The binder covered a patch on 2-oxo-4-hydroxy-4-carboxy-5-ureidoimidazoline decarboxylase from an unclassified Acidisoma, made of two helical stretches near the start of the chain and the loop joining them. The first stretch and the loop presented several acidic side chains, and the second offered a tryptophan, a proline and an arginine.

Target sequence: MTTPEDGSGRQPMAAVNEMPTEEFVEAFSDLCGSGWIAPRLAGQRPFASRHLMLSALTAVVRNAPEEDQKALLACFAAAPSLPKDDAETAKRRSAYEARFGQPFIMAPDGGRSHEAVKAALRARLHATEAEERQTAIDEIVKIIGARLDRLVADGPGGERAA

Starting binder, an 86-residue minibinder: QLSAAEKSKANRKWLTKLRKKFAKDYKAFKKKNPGASKAEKKKYRRKFLRKALKAMRKRSKSGKPGSFTADDYAYLWSLYKKLKSV

Modelled complex:
């Protein structure tokens, strides 16, 4: 059982570090959209700061076996919405999904333009399978990282409050 | 006594038994609630994950710390996802 203590609704870093692994997995597995990210991240505790937790998350996902990365990409259900496709973009998205067997994943940036989505989709459609896997993984890390950043309070005691 | 491989096999066997027991309950829920929405069914299946994690915590407390590896939790997640096919 975990309880926010800083009044923002965020988990204090001390609670994240101290909670039983089972509570950590329950709290973070839906957020991460996978069966292996949260338990592997829990194994990297303690985290001295939210930044270091996010760095550990990045390492867990980027260094995961190819098979785990492929499974994550095929089934990432928690992707945020992107701008609606025009007809040309929809055609390219269909070609992307046919080629890679996975949804097109792109982290939102709060103002991502249709042009940015079109350009990304065009470039990534023509990447190699290995290159596209790493690009899509980087997008997932951005998505999960932003979610963790909103749920976990920065540093115990405010030592990093510059 | 037991090697890491033998412990992992025993853990997975135990987790599979938990899923089999829960699958009977889930099938009964679906029979009693034929009009249940996809969301209601998903909410019911998530009870498996919660119950299994609670059981794992109790087993860890009564046994040795570190009784379960990260791969054991990933295996649990795979069992949870397979409930959708039940």

The binder met this surface with its second and third helices. All structures and effects on binding described here came from a prediction model, not from laboratory tests. Each step edited the baseline, the best design up to that point, and was compared with it.

Step 1 made the edit A70W in the binder's third helix, where the alanine lay against the target's P39 and R40. The variant's predicted affinity was far lower than the baseline's. The model could not place it with confidence, so its contacts were unknown. An indole ring was probably too bulky for a spot this close to the target helix.

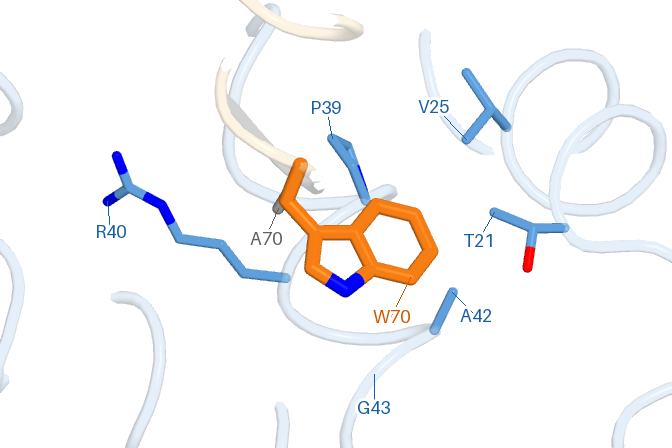
A70W laid onto the earlier pose near target P39, R40 and G43, with the old side chain gray, the new one orange and target residues blue. Dashes in these pictures mark polar contacts in a single prediction; the description keeps to bonds found in a majority of the models.

Step 2 combined Y73H+A74F+W77R, all in the third helix. Y73 had touched the target's T21, E22, V25 and P39 and hydrogen-bonded to E22, A74 had touched W36, and W77 had covered S29, D30, S34 and G35. Computed affinity following these edits fell sharply, and no reliable pose emerged. Shrinking one packing residue, enlarging another and charging a third may have spoiled the fit, but their effects could not be separated.

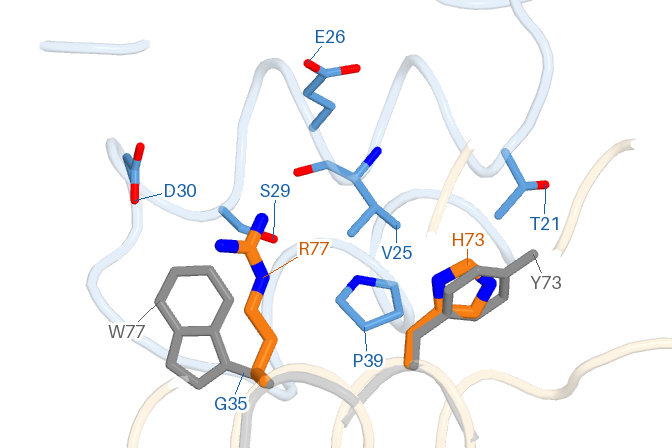
W77R and Y73H laid onto the earlier pose, near target V25, S29, D30 and P39.

Step 3 tried S62T+W77M+K81M. Of the old residues, only W77 had steady contacts, along the target loop from S29 to G35. The edits rendered the binder more potent in the prediction, and this variant became the baseline. M77 settled against the target's V25, S29 and G35, and M81 against S34 and G35. T62 stayed off the interface, and the binder's D71 lost its salt bridge to target R40. Flexible, nonpolar methionines plausibly followed this surface well, although no single edit could be credited.

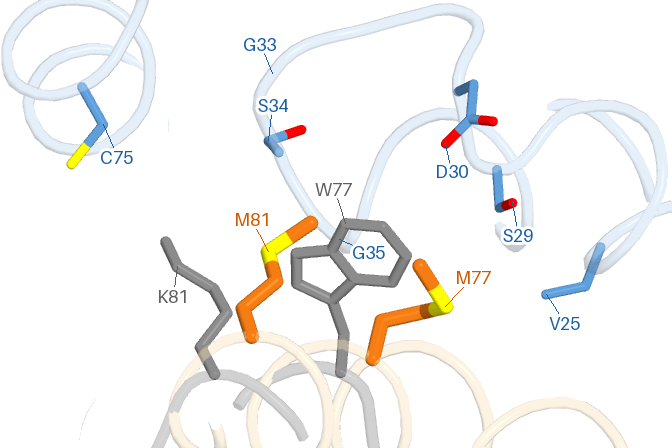
W77M and K81M beside target V25, S29, S34 and G35.

Step 4 introduced M56F+R57A+Y73N. In the second helix, M56 had only grazed the target's E22, while R57 had rested on P20 and E22 and formed a salt bridge with E23. Y73 had spanned T21, E22, V25 and P39. The variant's modelled affinity appeared far below the baseline's, with no trustworthy pose. Shortening two residues that shared target E22 was a likely cause, though the phenylalanine might also have contributed.

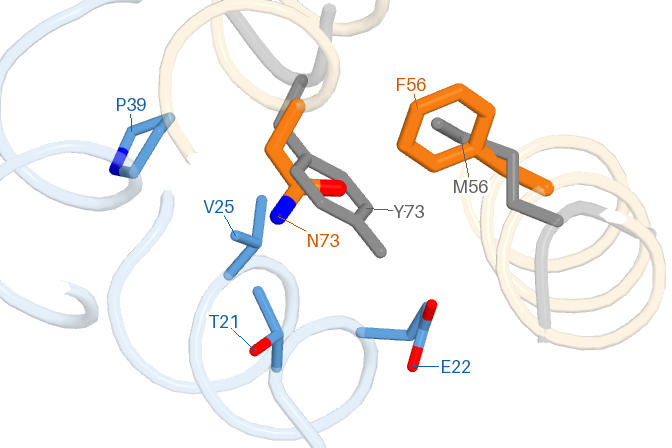
Y73N and M56F laid onto the earlier pose, near target T21, E22, V25 and P39.

Step 5 tested R57L alone, replacing the arginine that met the target's P20, E22 and E23. Predicted affinity decreased steeply relative to the baseline. The binder took a different pose, in which L57 had no lasting contact with the target. A short, branched side chain perhaps could not reach far enough to hold this edge of the interface.

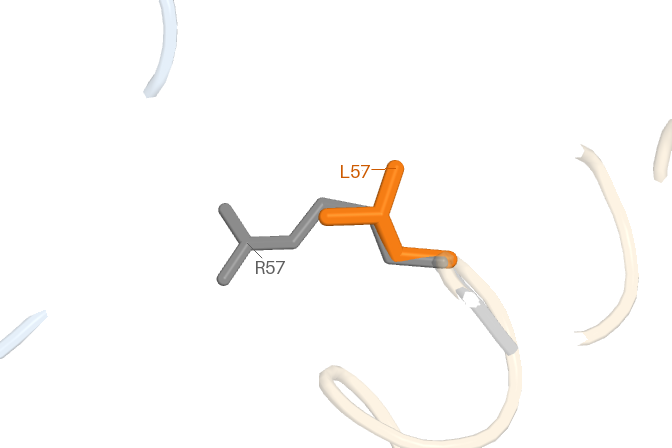
R57L with the old binder laid onto the new pose, and no target residue near enough to draw.

Step 6 made R57K, keeping the charge of the same arginine beside target P20, E22 and E23. The edit left the binder much less potent in the model. K57 still touched E22 and paired with E23, but no longer lay against P20. Positive charge was evidently insufficient, and the flat guanidinium group may have mattered as a packing surface for the proline.

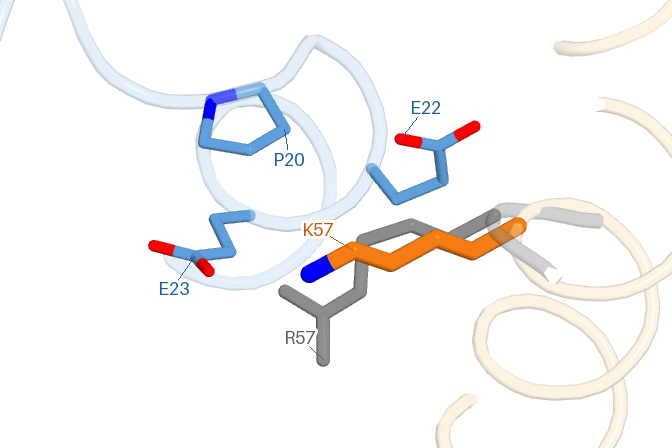
R57K beside target P20, E22 and E23.

Step 7 was A74V, at a third-helix alanine that touched only the target's W36. The variant's predicted affinity was higher than the baseline's, and the edit was carried forward. V74 contacted both W36 and P39, while the binder's A70 eased away from P39. Two extra methyl groups probably filled a small nonpolar gap between the two target rings.

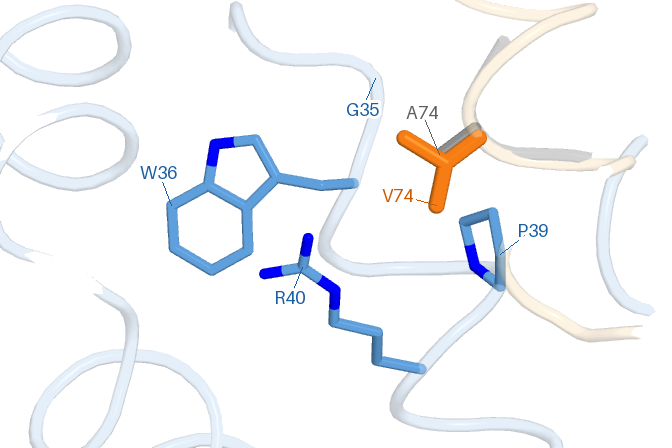
A74V beside target G35, W36, P39 and R40.

Step 8 made A70I, where the alanine by then only brushed the target's P39. Computed affinity increased over the baseline, so the isoleucine was kept. I70 lay against the target's P39, R40 and G43. Glycine, having no side chain, leaves a shallow hollow on a helix, and this one seemed to accommodate isoleucine although tryptophan had likely been too large.

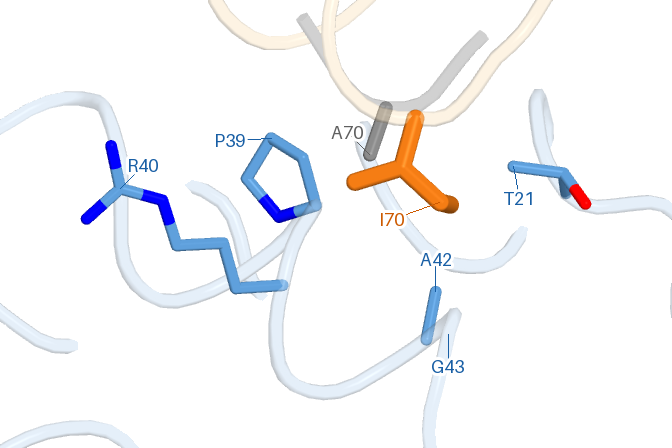
A70I beside target P39, R40 and G43.

Step 9 tried R45W, at a second-helix arginine with no regular target contact. The edit made the binder less potent by prediction. W45 did not engage the target either. Elsewhere the binder's M81 picked up target S34, and M77 lost a contact it had by then made with P39. These distant shifts gave no clear explanation for the decline.

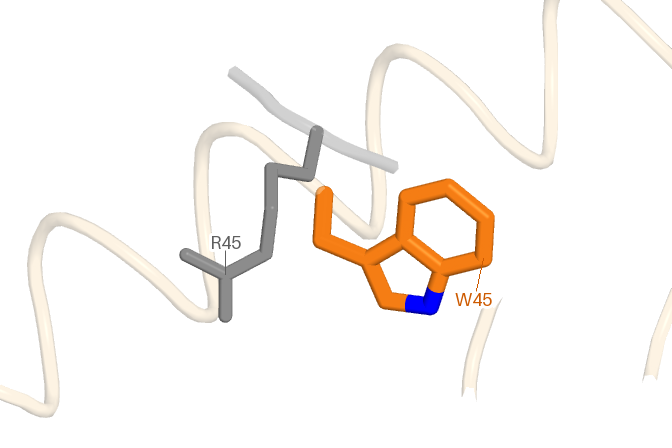
R45W, with no target residue near enough to draw.

Step 10 was R46K. This second-helix arginine formed a salt bridge with the target's D30 and hydrogen bonds to S29 and the backbone of E26. The variant's predicted affinity seemed about equal to the baseline's, and the baseline stood. K46 kept the links to S29 and D30 but lost the backbone bond, while the binder's K42 gained a salt bridge to D30. Either basic residue apparently suited this acidic spot.

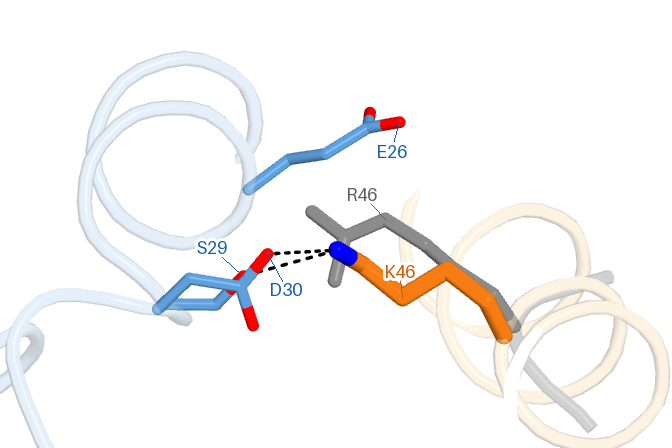
R46K beside target E26, S29 and D30.

Step 11 combined T16L+D71E+S78N, one edit in the first helix and two in the third, at residues that had no steady hold on the target. Modelled affinity was roughly maintained, and none was adopted. The longer E71 formed a salt bridge with target R40, N78 skimmed G35, and L16 made no stable contact. The binder's M81 also reached target G33. The new ion pair may have added little because water competes for exposed charges.

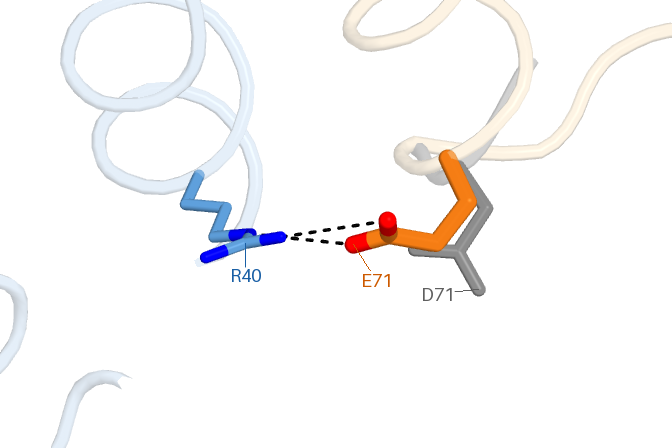
D71E beside target R40.

Step 12 made K42H, at a second-helix lysine that lightly touched the target's D30. The edit left the binder's predicted potency essentially unchanged and was not kept. H42 had no consistent target contact, and M81 again reached target G33. The lysine's glancing contact had probably been worth little, with the binder's R46 already paired to D30.

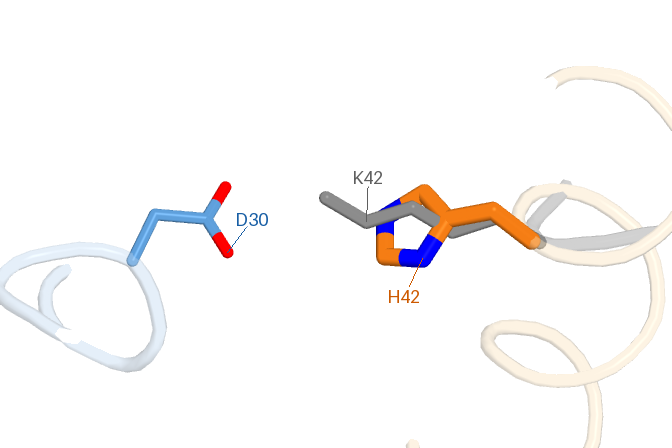
K42H near target D30.

Step 13 took S78N on its own, at a third-helix serine without a stable target contact. The variant's computed affinity looked much like the baseline's, so the serine stayed. N78 just reached the target's G35, and M81 added G33. Such marginal contacts presumably buried too little surface to matter.

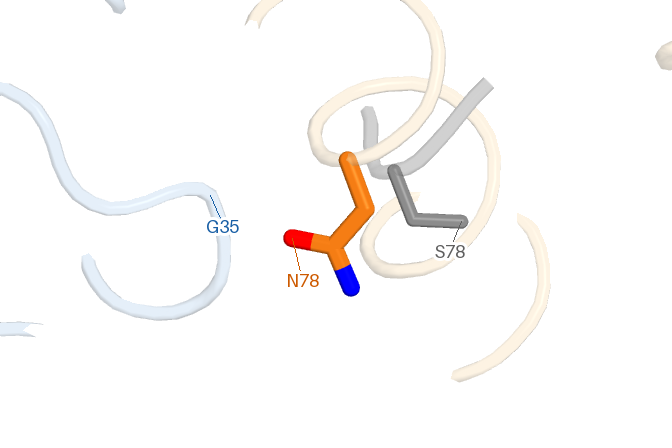
S78N near target G35.

Step 14 introduced R50E+Y73F+V74R. In the second helix, R50 had leaned on the target's E26. Y73 had covered T21, E22, V25 and P39 and hydrogen-bonded to E22, and V74 had sat against W36 and P39. Predicted affinity dropped far below the baseline, and the pose was uncertain. Each edit was a plausible cause, since together they put an acid beside E26, removed the tyrosine's hydroxyl and brought a long, charged side chain to a nonpolar site.

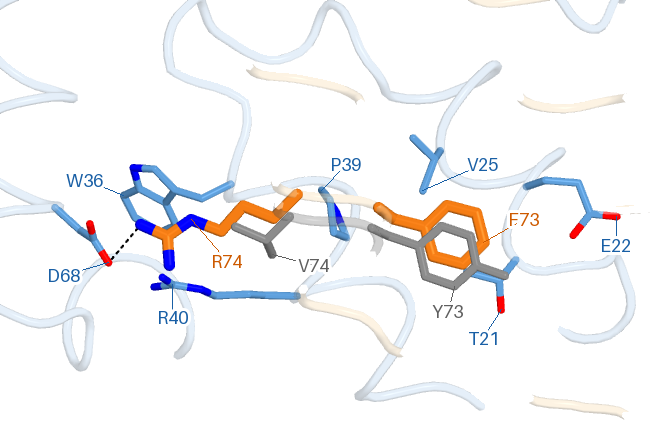
Y73F and V74R near target E22, V25, W36 and P39.

Step 15 tested R57Y. In this baseline the arginine rested on the target's P20 and E22, without its earlier salt bridge to E23. The edit rendered the binder neither clearly more nor less potent in the model, and the arginine was retained. Y57 kept both contacts, while the binder's K42 paired with target D30 and M81 touched G33. Leucine and lysine had both missed P20, albeit in an earlier baseline, so a long side chain with a flat end seemed more important here than charge.

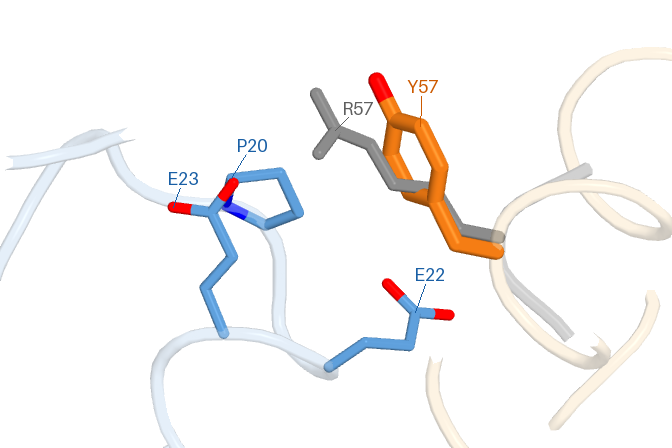
R57Y beside target P20, E22 and E23.

Step 16 was M77F, at the methionine lying across the target's V25, S29, G35 and P39. The variant's predicted affinity was much lower than the baseline's. F77 held the first three contacts but missed P39, and the binder's Y73 came off V25, although M81 gained G33. The rigid ring probably could not follow the surface as methionine did, and may have disturbed the neighbouring tyrosine.

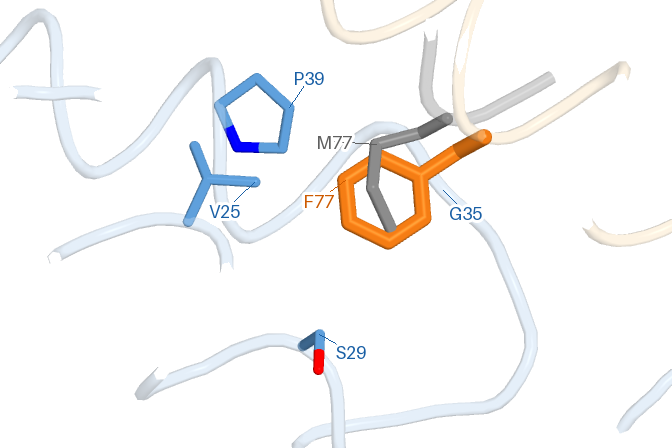
M77F among target V25, S29, G35 and P39.

Step 17 made R50K, where the arginine lay against the target's E26. Computed affinity held at about the baseline level, and the edit was not taken up. K50 made the same contact, which suggested that either long, basic side chain could serve beside this glutamate.

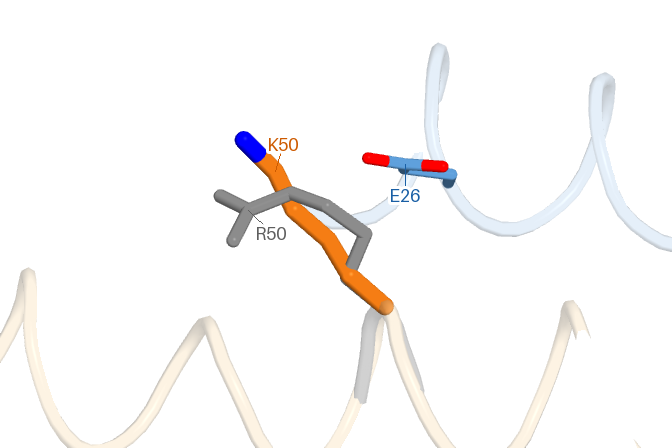
R50K beside target E26.

Step 18 made M77W, putting the starting residue back in place of the methionine that touched target V25, S29, G35 and P39. The edit rendered the binder far less potent by prediction. W77 lay along the loop at S29, G33, S34 and G35, away from V25 and P39. The binder's I70 also lost target G43, and V74 lost P39. The bulky ring likely kept the third helix from seating closely, which suggested that W77M had contributed to the gain in step 3.

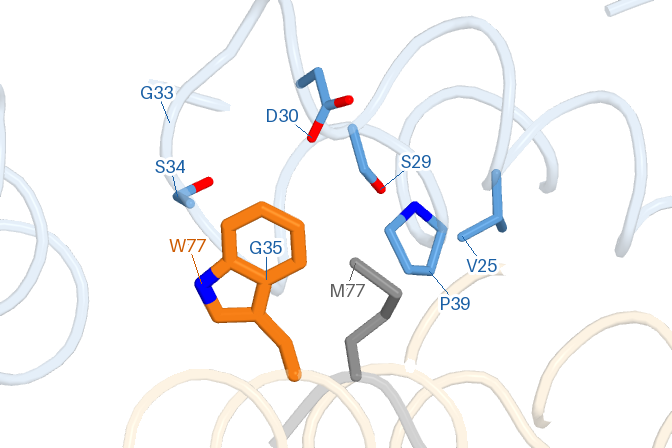
M77W among target V25, S29, G33, S34, G35 and P39.

The best design was the baseline set in step 8, carrying S62T+A70I+V74 as its edits outside the methionine pair W77M+K81M, with V74 coming from A74V. Its interface was modelled confidently, and its predicted binding was far better than that of the starting design.

Final sequence: QLSAAEKSKANRKWLTKLRKKFAKDYKAFKKKNPGASKAEKKKYRRKFLRKALKAMRKRSKTGKPGSFTIDDYVYLMSLYMKLKSV

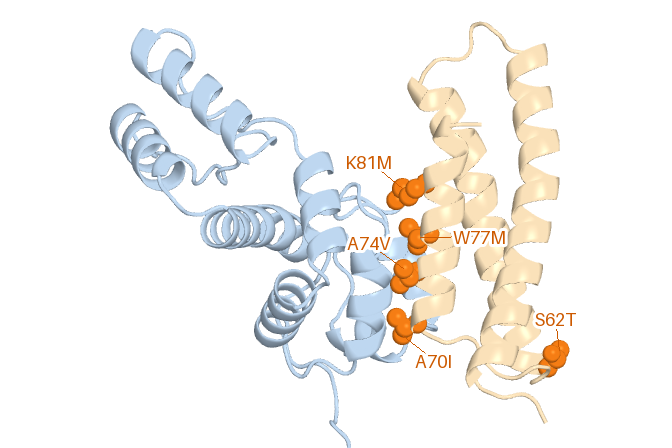
The final complex, with the target pale blue, the binder pale orange and side chains that differ from the start shown as orange spheres.

The predictions favored medium-sized nonpolar side chains on the binder's third helix, gathered around the target's P39. These were isoleucine at 70 reaching R40 and G43, valine at 74 against W36, and flexible methionine at 77 extending to V25, S29 and G35. Methionine at 81 also touched G35, but was never tested alone. The binder's Y73 spanned both target helices and hydrogen-bonded to E22. Every variant that replaced it fared far worse in the model, though always with other edits present.

On the binder's second helix, the predictions favored arginine or tyrosine at 57, lying on target P20 and E22, and accepted arginine or lysine at 46 and 50, facing D30 and E26. L53, never edited, sat on the target's E22, V25 and E26. The model disfavored tryptophan at binder positions 45 and 70, phenylalanine or tryptophan at 77, and leucine or lysine at 57. Extra polar contacts at the rim, from positions 71 and 78, brought no clear predicted gain.